Reading a minibinder interface on a cyanovirin-N domain

An arginine, long, flexible and positively charged, stands out in a loop of our target, a cyanovirin-N domain-containing protein from Vitrella brassicaformis. Around it lie aromatic rings, small polar side chains and a leucine. No experiment backs what follows: the structures and the binding outcomes are all predictions.

The target sequence is MKTLALLALVFVGVPLSAKAQCRFSSAARTEFTSCPLDTSYIAFDGQRYRALVTLNTCCGNGQYKTRSFTGGFSDVTYCAGPIGSGEYIMTGRWSALGQGGRVEFALRGNEMRGHWWDSSGVQRDWSGTQCCSC

The starting binder, 66 residues long, is MDLSGYSPEQQRAIRAIKRLIRAELKARGVEDTSEEAVDEWFNIAFGVMPPEEKTLESLRAILARQ

Computed backbone of the complex, before any changes:
């Protein structure tokens, strides 16, 4: 006698993207795009490399320039941070040299703390400061 | 760059590819063609590739698309 228990309730939580909960913030966009960000990121080899980040006020894009290449940002969104935190949030995608993944920056004052993800989902540091004289 | 995890054949391939990267940087007018700049480029372009898959053929094919 074969018992078929096919009615396991698939309690699949609908993925709640942090972006889906993001309220667009024009103040966040203003702060992120007012000056370049003088940053550095941890690469695949664990070494830290510098990148000058420039985010555009329109079009959900930007670029970052390193000593050896220029990469891009796309699907960029600017969000208010948690109430009372003083943080602004940028999320998007990075691209360079046939690679790409998620990126997320948090700006508080002139200090930026962030992360990037590779195509396999490994998270690495990307941090810096605003540099209006760059 | 630490190549000790690669076979001798792979090490030769990586060194050849880095020479091509440096030449491309120069051709594009990139002023900084230091070992660090070449290593950054290599790392971003190929860093997600599993180590055992790094061969002259695979690295050259990806480089050609850049």
């Amino acid at each position: 006698m074969k018992t078929l228990a096919l009615l396991a309730l698939v309690f699949v939580g609908v993925p709640l993207s942090a972006k889906a909960q993001c309220r667009f913030s024009s103040a966040a966009r203003t702060e992120f795009t007012s000056c370049p960000l003088d940053t550095s990121y941890i690469a695949f080899d664990g070494q830290r490399y510098r990148a000058l980040v420039t985010l555009n006020t329109c079009c959900g894009n930007g670029q970052y320039k390193t000593r050896s290449f220029t990469g891009g940002f796309s699907d960029v969104t600017y969000c208010a941070g948690p109430i009372g935190s003083g943080e602004y949030i940028m999320t998007g995608r990075w691209s360079a040299l046939g690679q790409g993944g998620r990126v997320e920056f948090a700006l508080r004052g002139n200090e930026m703390r962030g992360h990037w993800w590779d195509s396999s989902g490994v998270q690495r540091d990307w941090s810096g400061t605003q540099c209006c004289s760059c | 760059m630490d190549l000790s995890g690669y076979s001798p054949e792979q090490q030769r391939a990586i060194r050849a590819i880095k020479r091509l990267i440096r030449a491309e940087l120069k051709a594009r007018g990139v002023e900084d063609t230091s070992e660090e700049a070449v290593d950054e480029w290599f790392n971003i372009a190929f860093g997600v590739m599993p180590p055992e898959e790094k061969t002259l053929e695979s690295l050259r094919a990806i480089l050609a698309r850049q």

That arginine is the target's R67, and it forms salt bridges with the binder's D32 and E36. Most other contacts come from the binder's second helix, where E40 hydrogen-bonds to the target's Y41, T66 and S68, while W41 and I44 rest against the target's F69 and L97. Each variant is made from, and compared with, the best design so far, which we call the template. Edits always refer to the binder.

We check A45->F in silico, and it looks like a large downgrade. The template's A45, in the second helix, lies against the target's L97 and makes a backbone hydrogen bond to Q99. The variant has no dependable pose, so we can only infer that a ring is too bulky here.

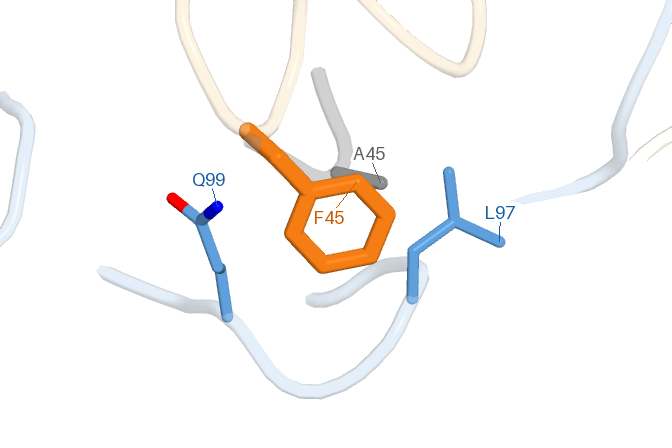
A45->F beside the target's L97 and Q99, with the old side chain gray, the new one orange and target residues blue. Each close-up shows one of several predicted models, with close polar atoms joined by dashes; the description keeps to bonds found in a majority of the models.

The I44->F/A45->F variant's predicted affinity sinks far below the template's. I44 normally fits among the target's Y41, F44, F69 and L97. With rings at both binder positions, the placement is again uncertain. Since A45->F is already costly alone, we learn little about position 44.

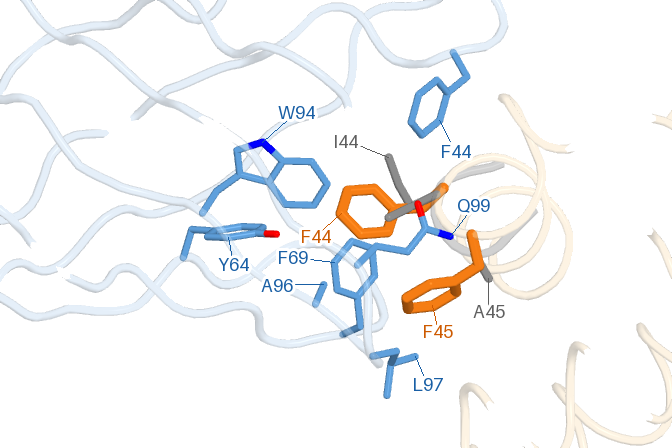
I44->F/A45->F with target residues including F44, F69, W94 and L97.

In the modelled complex, A37->V/G47->I is an affinity-reducing change. V37, in the second helix, touches the target's R67 and S68 but lacks the alanine's backbone hydrogen bond to S68. I47, in the following loop, meets the target's F44 and D45, while the binder's W41 leaves F69. Valine suits helices poorly and glycine gives loops freedom, so either edit could be responsible.

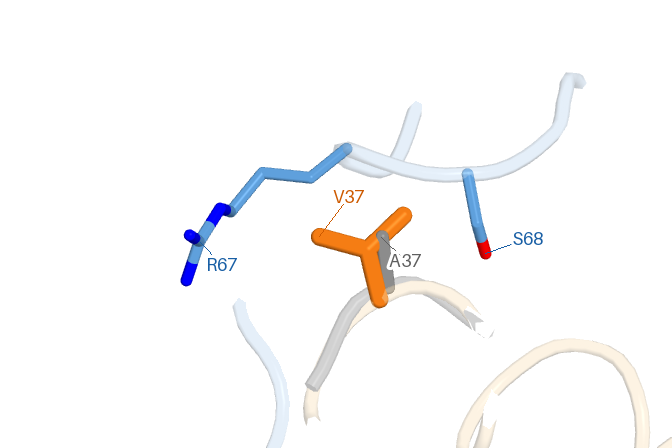
A37->V beside the target's R67 and S68.

Tested computationally, E40->M looks like a large downgrade. The glutamate hydrogen-bonds to the target's Y41, T66 and S68 and lies along Y49 and F69. Methionine offers similar length, but nothing like a carboxylate to accept bonds from hydroxyl groups. That plausibly explains why no reliable complex emerges.

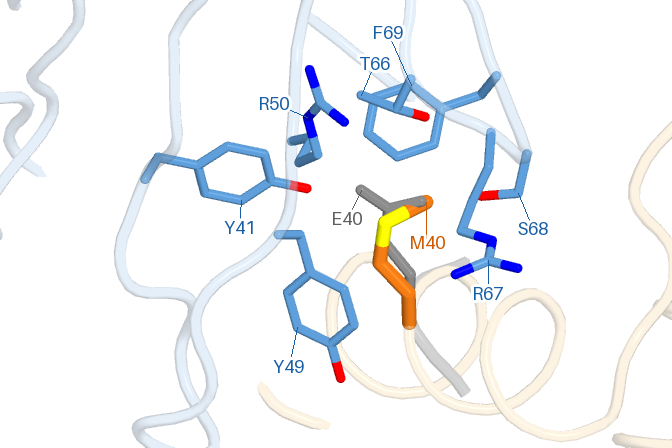
E40->M laid onto the template's pose, among target residues including Y41, Y49, T66 and S68.

The L25->V variant's computed affinity stays about level with the template's. L25 reaches from the first helix to the target's S68, which the shorter valine only grazes. This contact seems to contribute little, and the template stays as it is.

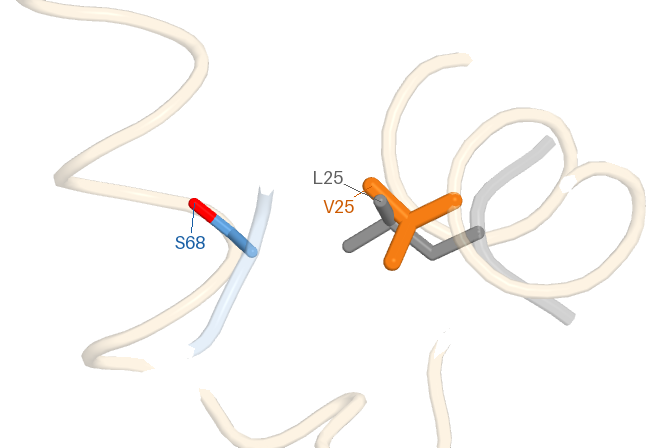
L25->V beside the target's S68.

For the binder on its target, E40->S/I44->L is predicted to reduce affinity sharply. Serine is probably too short to reach the glutamate's partners, and leucine presents a different shape to the target's F44, F69 and L97. The pose is too uncertain to read, and we cannot divide the loss between the edits.

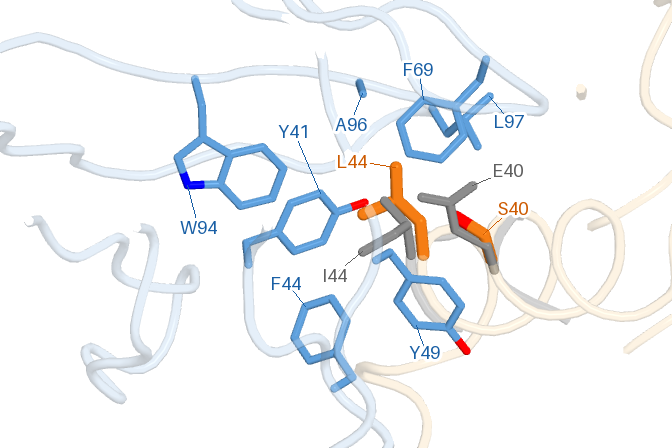
E40->S/I44->L with target residues including Y41, Y49, F69 and L97.

Checked in silico, V48->L looks like an upgrade. V48, in the loop after the second helix, rests on the target's F44. Leucine keeps that contact and, being a carbon longer, also reaches the target's D118. The likely benefit is more covered surface at the edge of the site. L48 joins the template.

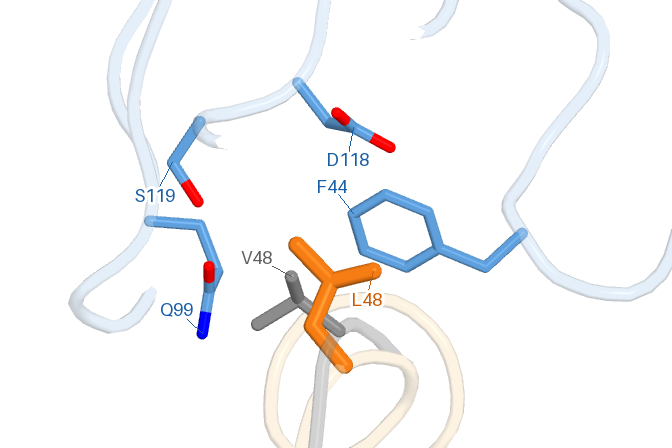
V48->L near the target's F44, Q99, D118 and S119.

The L25->M/A37->Y variant's predicted affinity rises above the template's. M25 touches the target's S68 as leucine did. Y37 retains the backbone hydrogen bond to S68 and adds a hydrogen bond to the target's R67, while the binder's Q66 gains one to the backbone of G98. The salt bridges from the binder's D32 and E36 to R67 disappear. Tyrosine suits arginine, offering both a flat face and a hydroxyl, but neither edit is tested alone, so they share the credit. Both are carried forward.

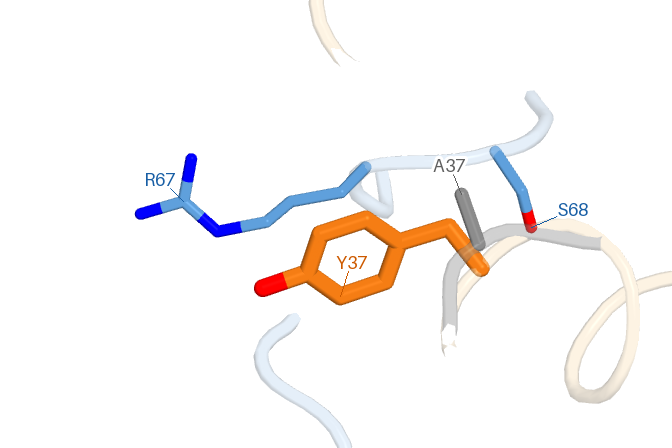
A37->Y beside the target's R67 and S68.

In the computed complex, Y37->A/W41->R is a strongly affinity-reducing change. The tyrosine's hydrogen bond to the target's R67 goes, although the binder's D32 and S34 re-engage that arginine. W41, in the second helix, covered the target's S68, F69 and L97; R41 touches L97 and bonds to the S68 backbone but leaves F69. A charged chain is probably a poor substitute for a broad ring on this nonpolar patch, though the tyrosine's removal may also count.

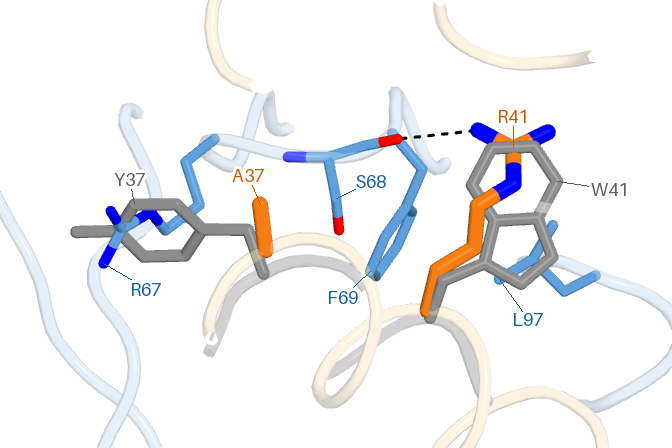
Y37->A/W41->R with the target's R67, S68, F69 and L97.

We check I44->F/A45->F in silico on the updated template, and it looks like a large downgrade. This time there is a pose to read. The ring at position 44 extends to the target's Y41, W94 and Q99, but the ring at 45 hardly meets L97. The binder's M25 and W41 stop resting on S68, and Y37 loses its backbone bond there. The added bulk seems to shift the helix.

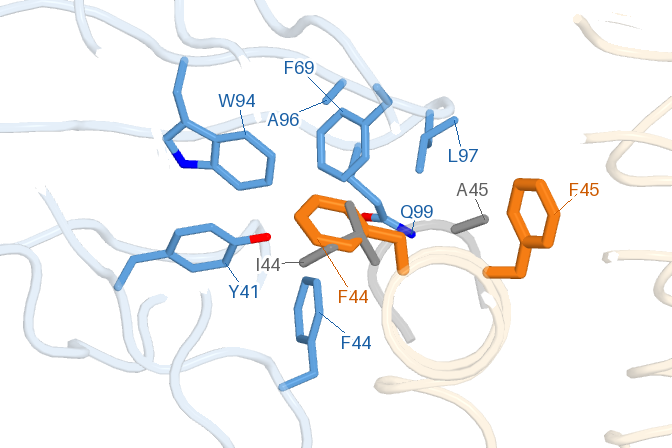
I44->F/A45->F with target residues including Y41, F69, W94, L97 and Q99.

The E36->D/I44->T variant's modelled affinity stays roughly level with the template's. E36, in the second helix, only brushes the target's Y49, whereas D36 makes a backbone hydrogen bond with it. T44 keeps the target's F69 and L97 but releases F44. The binder's N43 loses its hydrogen bonds to the target's backbone, while the binder's I62 arrives at L97. Gains and losses may cancel, and neither edit is kept.

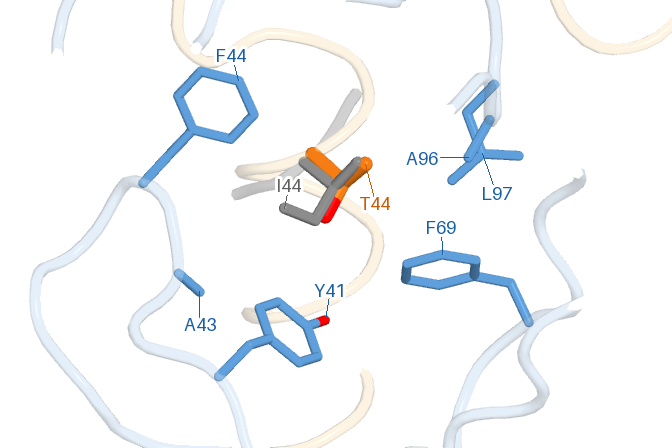
I44->T with target residues including F44, F69 and L97.

For the bound binder, D39->E is predicted to reduce affinity. Either acid at this second-helix position scarcely reaches the target's Y49, so the local contacts do not explain the result. Farther away, the binder's Q66 loses its hold on the target's L97 and G98, and I62 meets L97, suggesting a small rearrangement.

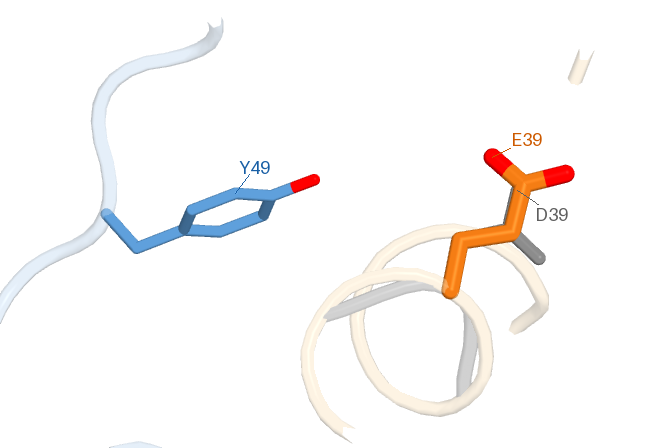
D39->E beside the target's Y49.

Run in silico, I44->P/A45->M looks like a large downgrade. The template's contacts with the target's F44, F69 and L97 give way to an unresolved placement. Proline lacks the amide hydrogen used in helical bonding, and methionine may crowd the alanine's space against L97. Either could be enough.

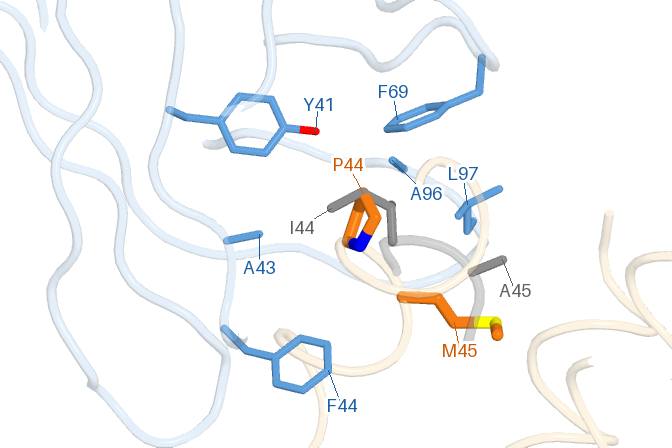
I44->P/A45->M with target residues including F44, F69, A96 and L97.

The I44->S variant's predicted affinity stays about level with the template's. Serine keeps the target's F69 but gives up F44 and L97, and the binder's N43 again loses its hydrogen bonds. Meanwhile the binder's Y37 reaches the target's Y49, and I62 reaches L97, perhaps compensating. So a residue with many neighbours need not be essential. The template keeps its isoleucine.

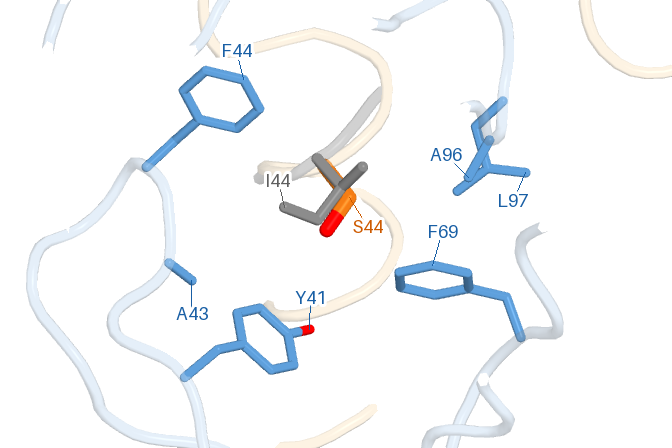
I44->S with target residues including F44, F69 and L97.

In the modelled complex, E40->R is a strongly affinity-reducing change. The template's E40 hydrogen-bonds to the target's Y41 and S68. Arginine replaces this acceptor with a longer, positive donor, close to the target's own R67. No trustworthy pose results, consistent with a site that prefers a carboxylate.

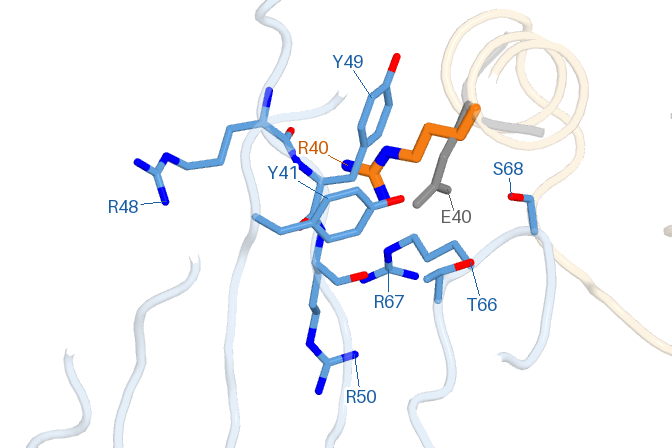
E40->R laid onto the template's pose, among target residues including Y41, Y49, R67 and S68.

Checked computationally, E40->Q looks like a large downgrade. Glutamine has nearly the shape of glutamate and still hydrogen-bonds to the target's S68, but it loses the bond to Y41 and the contact with T66. The binder's W41 also slips off F69, and Q66 loses its bond to G98. That so small a substitution costs so much points to the charged carboxylate itself.

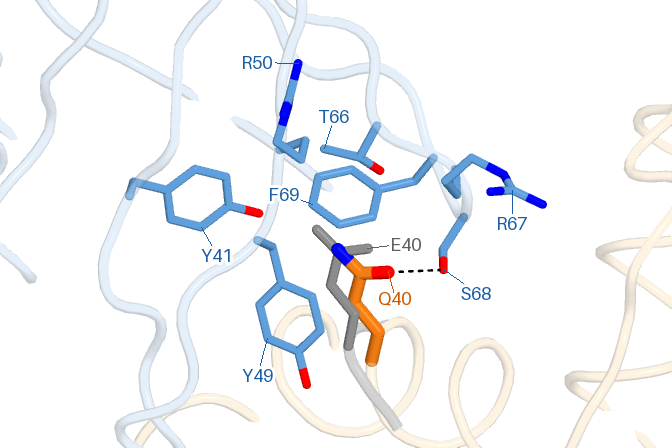
E40->Q among target residues including Y41, Y49, T66, S68 and F69.

The I44->F variant's computed affinity sinks below the template's. The ring keeps the target's F69 and L97 and adds W94, A96 and Q99, but leaves the target's F44. The binder's N43 and Q66 lose hydrogen bonds to the backbone of the target's F44 and G98, respectively. Wider contact evidently does not ensure a better fit. The loss is milder than with I44->F/A45->F, which suggests that the ring at 45 adds its own cost.

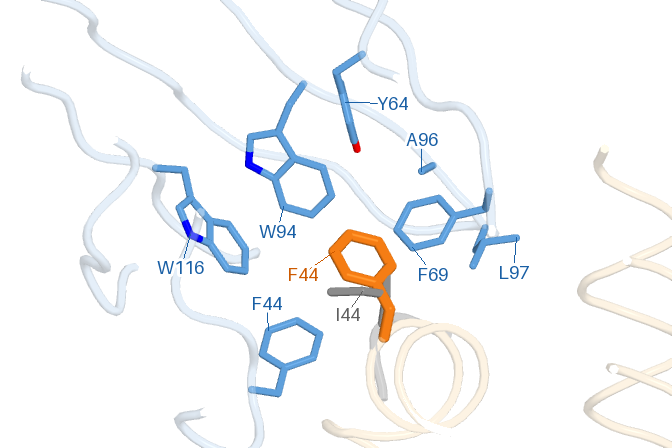
I44->F with target residues including F44, F69, W94, A96 and L97.

For the binder in complex with the target, M25->H/I44->Y is predicted to reduce affinity sharply. Histidine replaces the flexible chain touching the target's S68, and tyrosine puts a large ring where isoleucine meets F44, F69 and L97. No convincing pose is found. Crowding at 44 would agree with the phenylalanine result, but the histidine may contribute too.

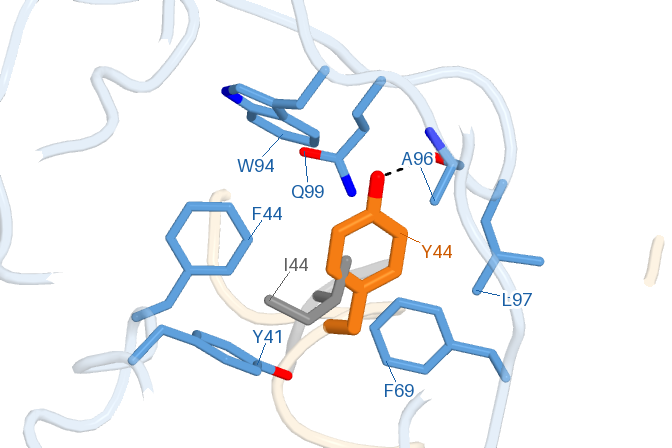
M25->H/I44->Y with target residues including Y41, F44, F69 and L97.

The best design overall carries L25->M/A37->Y/V48->L. It has a confidently modelled interface and is predicted to bind far better than the starting design.

Its sequence is MDLSGYSPEQQRAIRAIKRLIRAEMKARGVEDTSEEYVDEWFNIAFGLMPPEEKTLESLRAILARQ

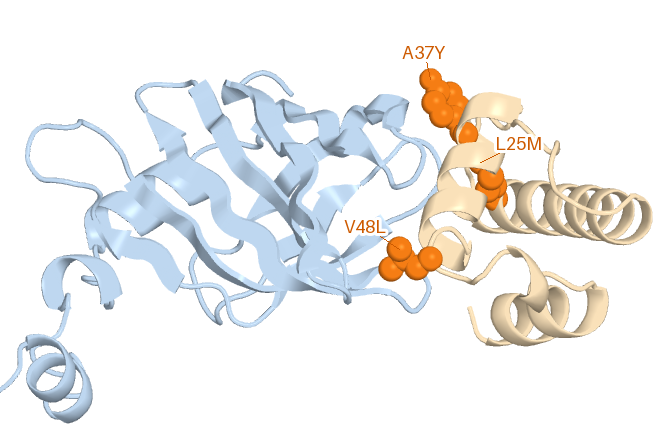
The whole final complex, with the target pale blue, the binder pale orange and the side chains that differ from the start as orange spheres.

What does this target want from a binder? Above all, the predictions favor a glutamate at binder position 40, hydrogen-bonded to the target's Y41 and S68; even glutamine is a poor replacement. Next to it they favor tryptophan at 41, spread over the target's F69 and L97, and tyrosine at 37 against R67 together with methionine at 25 against S68, although these positions are assessed mainly through paired edits. The starting salt bridges to R67 appear dispensable when that pair is present. At binder position 48, leucine is preferred to valine, reaching both the target's F44 and D118.

The predictions also favor restraint along the second helix. Position 45 should stay small against the target's L97, and position 39 does better as aspartate than as glutamate. Position 44 accepts isoleucine or something smaller, such as serine or threonine, while every variant with an aromatic ring or proline there fares worse. Avoid replacing the carboxylate at 40, and avoid adding bulk at 44 and 45 simply to touch more of the target.